# Tuning a nanobody against an ABM domain protein

How do you grip a surface that mixes greasy side chains with lysines and asparagines? A binder has to cover the hydrophobic parts while replacing the hydrogen bonds that buried polar groups would otherwise make with water. That is the problem at this site on an ABM domain-containing protein from Nitrosocosmicus.

Target: MSENIHVRAEFLIKEDNVEQFKKLIREMSRAVEVNEPTTLVYQAYFNTDGTKCMVPETYVDSKAVISHNESDASKMILPKIFNIAKLNTLDVYGNPNNELKKLLVGFNSQIFNLYTGFSRKGE

Starting nanobody: QVQLQESGGGLVQAGGSLRLSCAVSGITLAFYNMYWYRQAPGKQRELVAIIINGDIKYYADSAKGRFTISRDNTKNTVYLQMDNLKPEDTAVYYCNAFRRKNDYWGQGTQVTVSS

Here is the predicted structure of the unmutated complex.
């Protein structure tokens, strides 16, 4: 029923790199907000010392996830992020199509299919 | 036992090409984010290229347009094709596999680019 795809990415950051990572993820979030209307949510949450960052994302559908992954923002900013942080996990919630499933194999993502629940208006 | 074995380094003149290989055993390469780093004497280790999620590739600015990362899952091997080499590319090149806090490194292979 819902075509929305939710992604949860976890980054591990060395203490010396926390401030630079915060700068880069803010730059990423702003670029996505301005340029990617099919990305509905893109947020970054840090643990107390900033060495772990959870990035919840919501996309209108599987095509939107693929489009974000191929975007100028991803091509320009993600290499800078990967220079100072490691992607620990990337898990997916929803019902991805076959094209997105192929993409997710490379991340060894866990996929959690929608069983029940609701979203308020605008989701 | 997990092993990453780099090869293909050596001495090359500026403008030349080299192909580095990283043969991986003890893990299935397709499930890992694979990185090439390099470290020149007296410098910090720096990212060169990443291949993640099938064939999604990212390059450091110093490598864009000249270097290509690729992988062969049937041989469990990652490659770095380095074209139009410059003396500033001289470094030890390291292969790295990372997944879910598992962080494996090779021993490195020396690349020396003469002018």
């Amino acid at each position: 029923m819902s075509e929305n795809i939710h992604v949860r990415a976890e980054f591990l950051i060395k203490e010396d790199n926390v401030e630079q990572f915060k700068k880069l993820i803010r730059e990423m979030s702003r670029a996505v907000e301005v340029n990617e209307p099919t990305t509905l949510v893109y947020q970054a949450y840090f643990n107390t010392d900033g060495t772990k960052c959870m990035v919840p994302e919501t996309y209108v559908d599987s095509k939107a996830v693929i489009s974000h992954n191929e975007s100028d923002a991803s091509k320009m900013i993600l290499p800078k992020i990967f220079n100072i942080a490691k992607l620990n996990t990337l898990d997916v919630y929803g019902n991805p199509n076959n094209e997105l499933k192929k993409l997710l194999v490379g991340f060894n993502s866990q996929i959690f299919n929608l069983y029940t629940g609701f979203s308020r208006k605008g989701e | 036992q997990v092993q990453l074995q780099e090869s293909g380094g050596g001495l090359v003149q500026a403008g030349g090409s080299l192909r580095l290989s990283c043969a991986v055993s003890g893990i299935t390469l397709a499930f890992y984010n694979m990185y090439w780093y390099r470290q020149a004497p007296g410098k910090q280790r720096e990212l060169v290229a990443i291949i993640i999620n099938g064939d999604i590739k990212y390059y450091a600015d110093s490598a864009k347009g000249r270097f290509t990362i690729s992988r062969d899952n049937t041989k469990n091997t990652v490659y770095l094709q380095m074209d139009n080499l410059k003396p500033e590319d001289t470094a030890v090149y390291y292969c790295n596999a990372f997944r879910r806090k598992n962080d494996y490194w090779g021993q490195g292979t020396q690349v020396t680019v003469s002018s």

All structures and binding effects here are computed guesses, presumably reasonable but never measured. Numbering is sequential along each chain rather than by an antibody scheme, and residues belong to the nanobody unless marked as the target's. Each design is compared with the parent, the best sequence so far.

## Design 1: I50->L + Y59->G

The starting nanobody has no reliable placement on the target, so the contacts of these CDR2 residues are unknown. Predicted effect on binding: probable wash. Reshaping one aliphatic side chain and deleting a ring leaves the placement unresolved, and neither swap is kept.

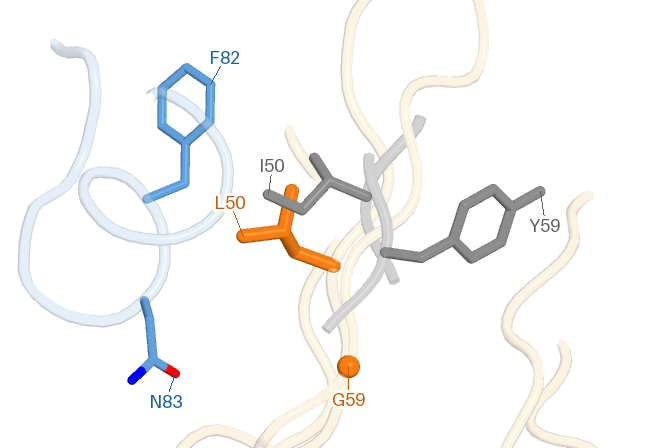
I50->L + Y59->G near target F82 and N83, with old side chains gray, new ones orange and target residues blue. Each close-up shows one of several predicted models, with close polar atoms joined by dashes; some don't hold up in repeat predictions, and the text doesn't count them.

## Design 2: A30->I

A30, in CDR1, has no known partner. As far as predicted binding goes, this larger, branched side chain is detrimental. There are no trustworthy contacts to explain why.

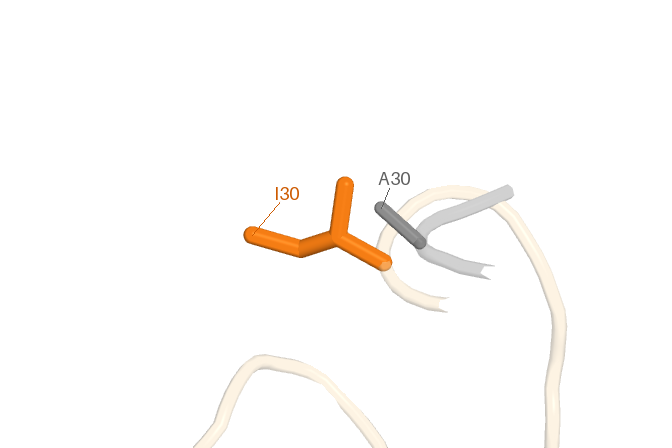
A30->I, with no target residue close enough to draw.

## Design 3: N53->R + F98->D

This adds a positive charge to CDR2 and trades a CDR3 ring for a negative charge, with the original contacts unknown. The variant is predicted to bind worse. Its placement is also uncertain, and neither charge can be blamed separately.

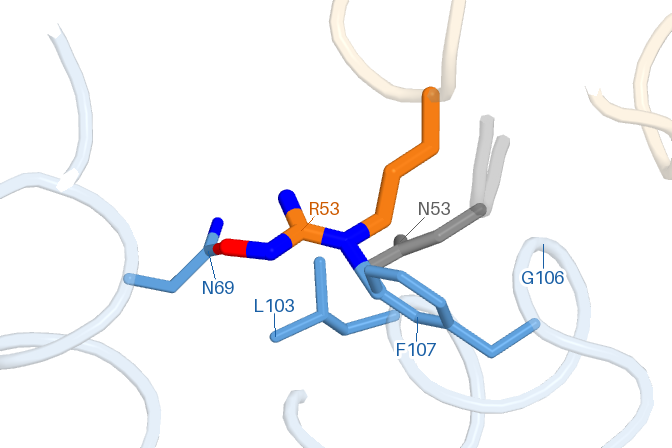
N53->R beside target N69, L103, G106 and F107.

## Design 4: D103->T

D103 is a CDR3 acid with no assignable partner in this parent. Modelled effect on binding: probable impairment. Losing the charge may matter, though no dependable geometry supports that reading here.

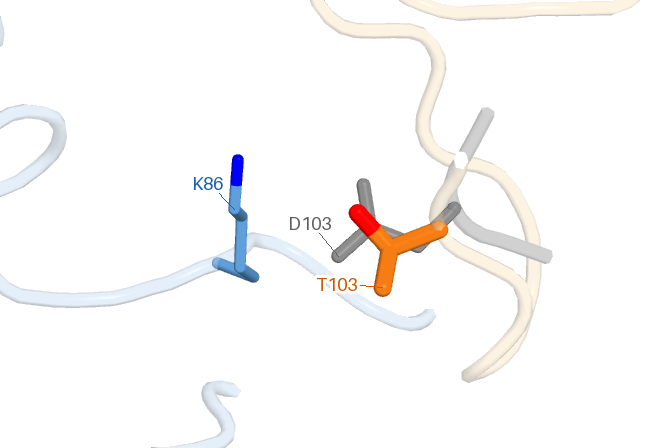
D103->T beside target K86.

## Design 5: I56->G + N96->Q

CDR2 loses a hydrophobic side chain and a CDR3 amide gets longer, both at positions with undefined contacts. For expected binding, the pair is detrimental. The complex stays unresolved, as does the cause.

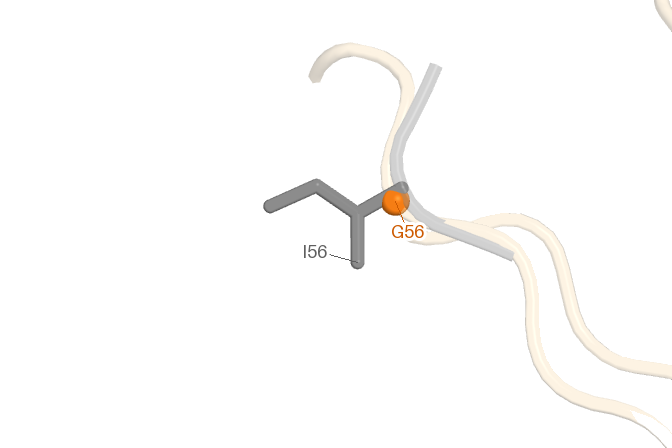
I56->G, with the old binder overlaid on the new pose and no target residue near enough to draw.

## Design 6: F98->M + R99->Y

These CDR3 neighbours, whose partners are unknown, become a flexible thioether and an uncharged aromatic. The variant is predicted to bind worse, again without interpretable contacts.

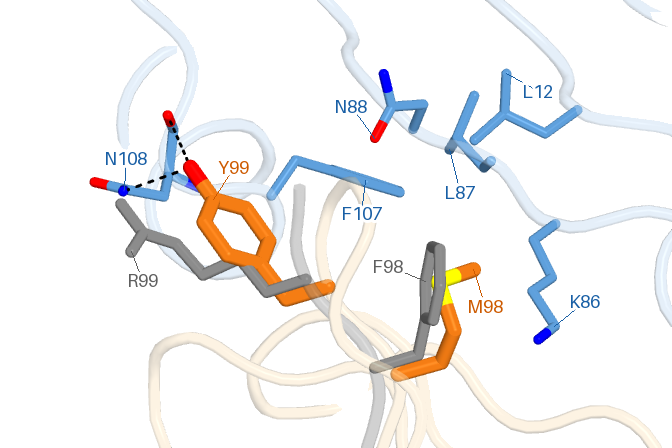
F98->M + R99->Y among target L12, K86, L87, N88, F107 and N108.

## Design 7: Y35->D + Y58->K

Tyrosines in CDR1 and CDR2, with no established contacts, become charged residues. Computed effect on binding: probable impairment. Lost aromatic surface is a plausible cause, but the placement is too uncertain to tell.

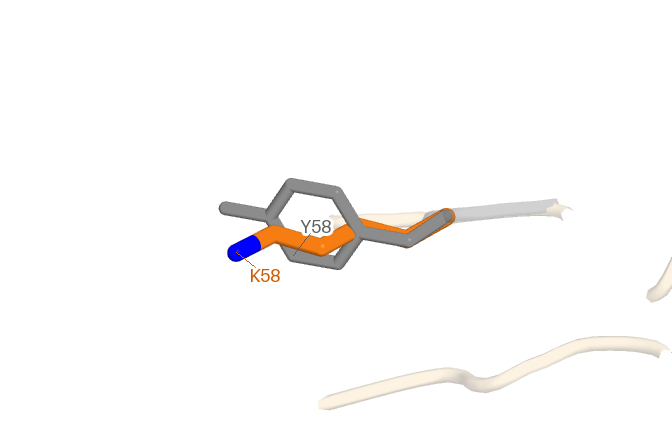
Y58->K, with the old binder overlaid on the new pose and no target residue near enough to draw.

## Design 8: F31->R + N53->S

A CDR1 ring becomes a cation and a CDR2 amide becomes a small hydroxyl, with the old contacts again unknown. For predicted binding, the pair is beneficial, and this design becomes the parent.

The nanobody now has a credible placement. S53 sits against target G106 and hydrogen bonds to its backbone through both main chain and side chain, while R31 finds no consistent partner. Serine may allow a closer approach, but the swaps are not tested separately.

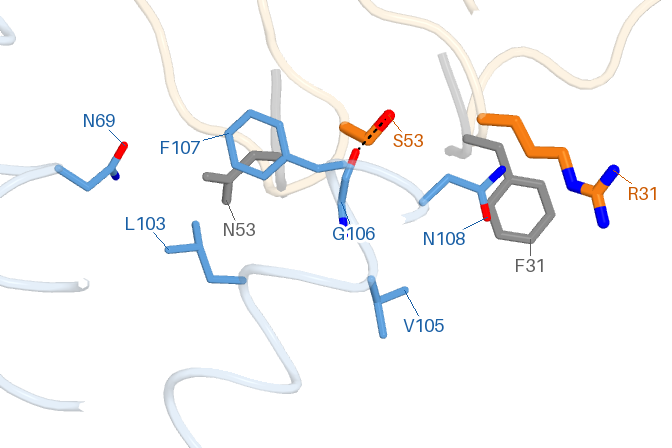
F31->R + N53->S near target N69, L103, V105, G106, F107 and N108.

## Design 9: Y35->N + F98->W

Y35 rests on target K86, and F98 lies along target strand residues K86, L87 and N88. The variant is predicted to bind far worse. The defined placement disappears, perhaps because asparagine covers too little, tryptophan crowds the strand, or both.

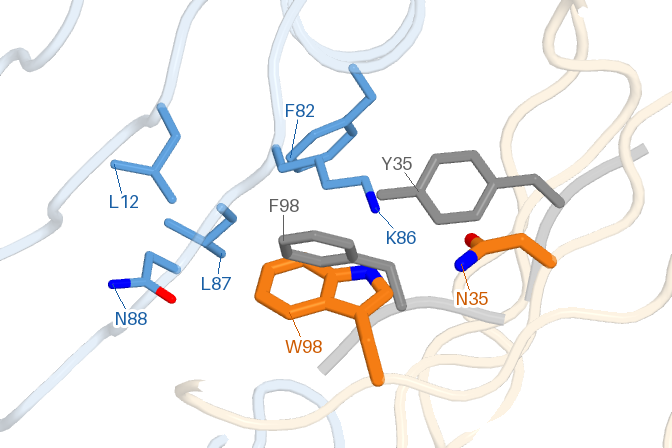
Y35->N + F98->W near target L12, F82, K86, L87 and N88.

## Design 10: N33->Q

N33, in CDR1, only grazes target L87 and G106. Modelled effect on binding: probable improvement, and a large one. Q33 is carried forward.

Glutamine hydrogen bonds to the backbone of target L87. It offers the same amide as asparagine, one methylene farther out, so reach is the likely explanation. S53 stops packing against target G106, a loss that is apparently affordable.

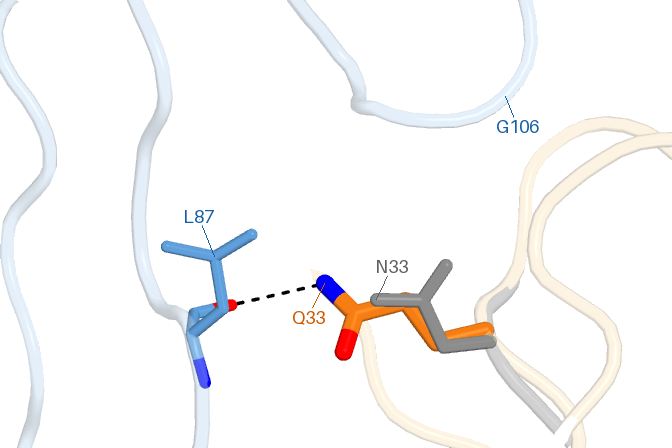
N33->Q beside target L87 and G106.

## Design 11: R99->L + K101->G

In CDR3, R99 brushes target N108. K101 makes a backbone hydrogen bond to target N88 and sits near the like charge of target K52. As far as computed binding goes, the pair is neutral, so the parent stays.

L99 packs against target N108, G101 keeps the backbone bond, and S53 regains its packing on target G106. Glycine's flexibility may offset the added contact and the relief of repulsion.

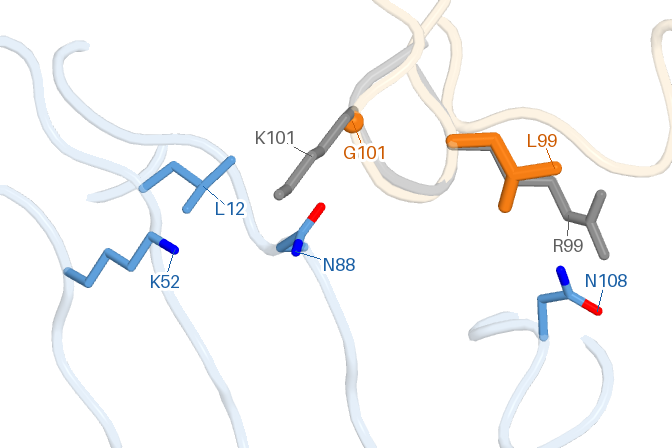
R99->L + K101->G near target L12, K52, N88 and N108.

## Design 12: Y59->S + R100->T

Y59 skims target P79, while R100 in CDR3 lightly touches target N88, T89, D91, N108 and Q110. The variant is expected to bind worse.

S59 still skims target P79, T100 hydrogen bonds to the backbone of target N88, and S53 again packs against target G106. These contacts don't explain the decline, although lost attraction to target D91 could contribute.

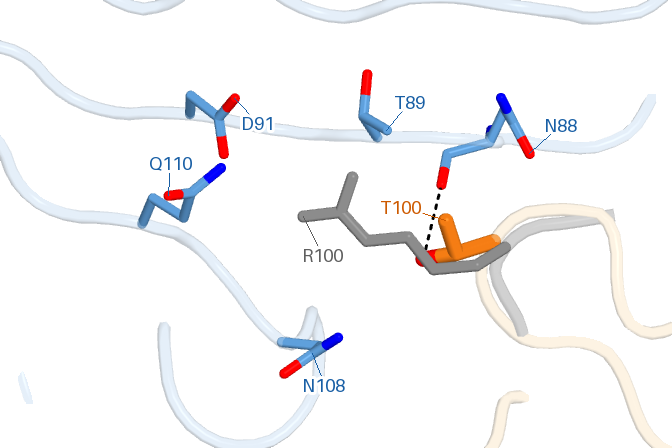
R100->T among target N88, T89, D91, N108 and Q110.

## Design 13: I52->R + D103->G

I52, in CDR2, leans on target F107, and D103 forms a salt bridge with target K86. Predicted effect on binding: probable impairment, and a severe one.

No reliable placement survives. Putting a charge against a hydrophobic patch and deleting a salt bridge could each be costly. The latter fits design 4, where removing the acid alone is unfavorable.

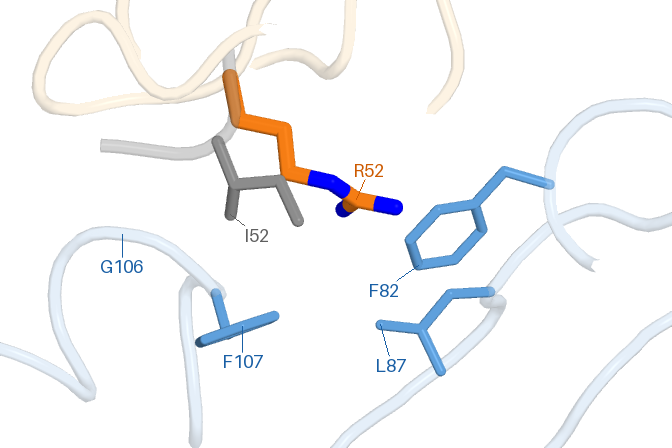
I52->R near target F82, L87, G106 and F107.

## Design 14: Y58->T

Y58 hydrogen bonds to target N69 and nestles against target L78, P79 and F82. For modelled binding, this swap is strongly detrimental.

Of those partners, threonine keeps only target P79. New packing elsewhere, F98 on target L12 and R100 on target Q110, does not compensate. This single swap suggests that tyrosine's broad ring and distant hydroxyl span the helical surface in a way that a short side chain cannot.

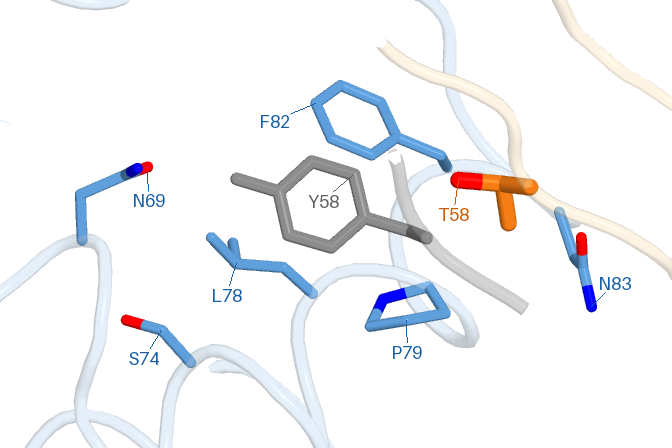
Y58->T among target N69, S74, L78, P79, F82 and N83.

## Design 15: Y58->N + F98->N

Y58 covers that same helical patch, and F98 rests against target K86. The variant is predicted to bind far worse. It has no dependable placement, plausibly because small amides cannot replace the rings' nonpolar surface.

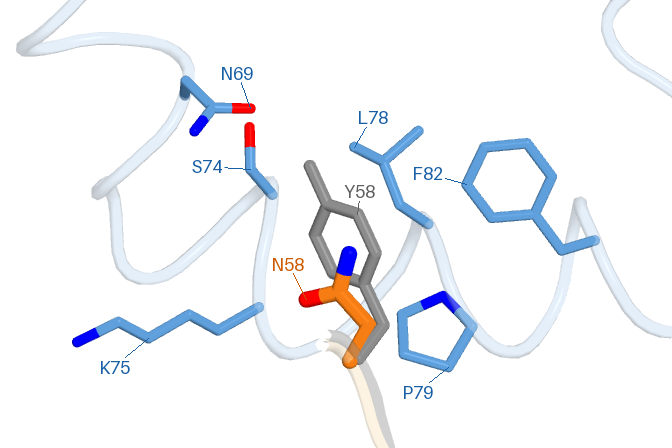
Y58->N, with the variant overlaid on the earlier design's pose, near target N69, S74, K75, L78, P79 and F82.

## Design 16: Y35->W + R99->Y

Y35 lies against target K86, and R99 just reaches target N108. Expected effect on binding: probable impairment.

W35 packs against target F82 as well as K86, and Y99 settles on target N108. The contacts look richer and do not account for the loss, a reminder that extra packing need not pay.

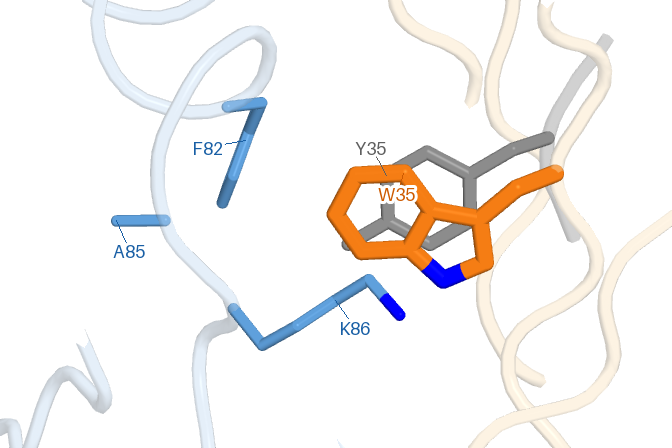
Y35->W beside target F82, A85 and K86.

## Design 17: I56->L + F98->Y

I56 contacts target L103 and F107, while F98 contacts target K86. As far as predicted binding goes, the pair is strongly beneficial, and both swaps are kept.

L56 retains its hydrophobic partners and also reaches target N69. Y98 stays on target K86 and adds packing and a hydrogen bond with target N88. Nearby, Y58 now bonds to the backbone of target N69 and packs against target S74 and K75, while K101 is no longer close to target K52. These conservative changes may help the whole interface seat better, though neither can claim the credit alone.

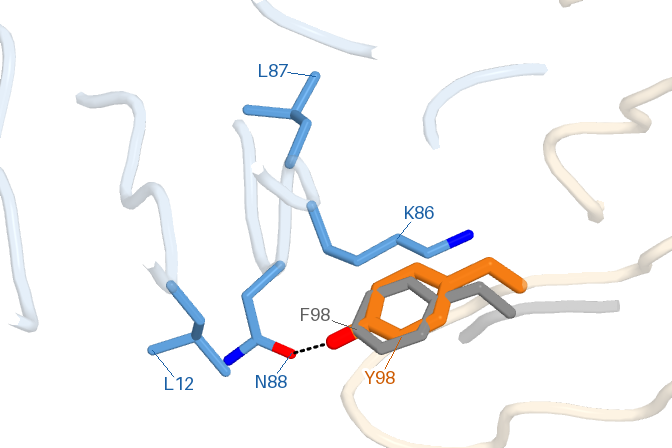
F98->Y among target L12, K86, L87 and N88.

## What this target wants

Design 17 is the best overall, with a confidently modelled interface and far better predicted binding than the start. It carries F31->R + N33->Q + N53->S + I56->L + F98->Y.

Final nanobody: QVQLQESGGGLVQAGGSLRLSCAVSGITLARYQMYWYRQAPGKQRELVAIIISGDLKYYADSAKGRFTISRDNTKNTVYLQMDNLKPEDTAVYYCNAYRRKNDYWGQGTQVTVSS

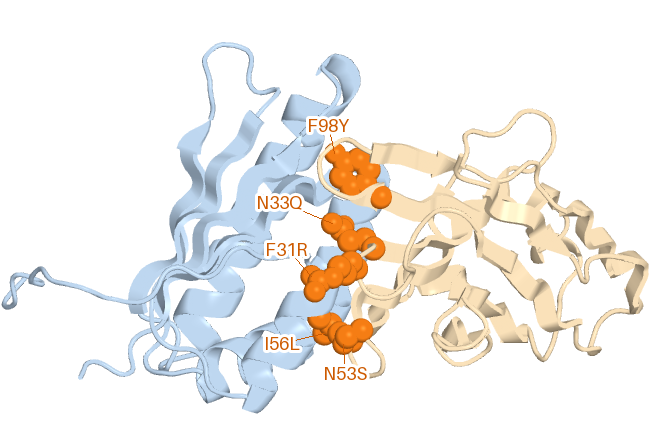
The whole final complex, with the target pale blue, the binder pale orange and side chains that differ from the start as orange spheres.

On the target's helices, the predictions favor aromatic and aliphatic cover. Tyrosine at 58 has the clearest support, spanning target L78, P79 and F82 while bonding to target N69. I52 and L56 cover target F107, Y35 and I50 meet target F82, and framework L47 lies against target P79 and N83.

Along the target's strand, they favor polar groups with the right reach. Q33 finds the backbone of target L87, while Y98 and the K101 backbone bond to target N88. Framework Y37 and CDR3 N96 hydrogen bond to target K86, and R31 now does so with target N108 in a nearby loop. Aspartate at 103 is also favored, although its salt bridge is not among the final contacts.

The predictions argue against shrinking Y58 or putting isoleucine at 30. With less certainty, because the swaps come in pairs, they also disfavor a charge at 52, replacing Y35, and either tryptophan or a nonaromatic residue at 98. Overall, they favor keeping the interface's rings and making small adjustments to length, branching and hydrogen bonding.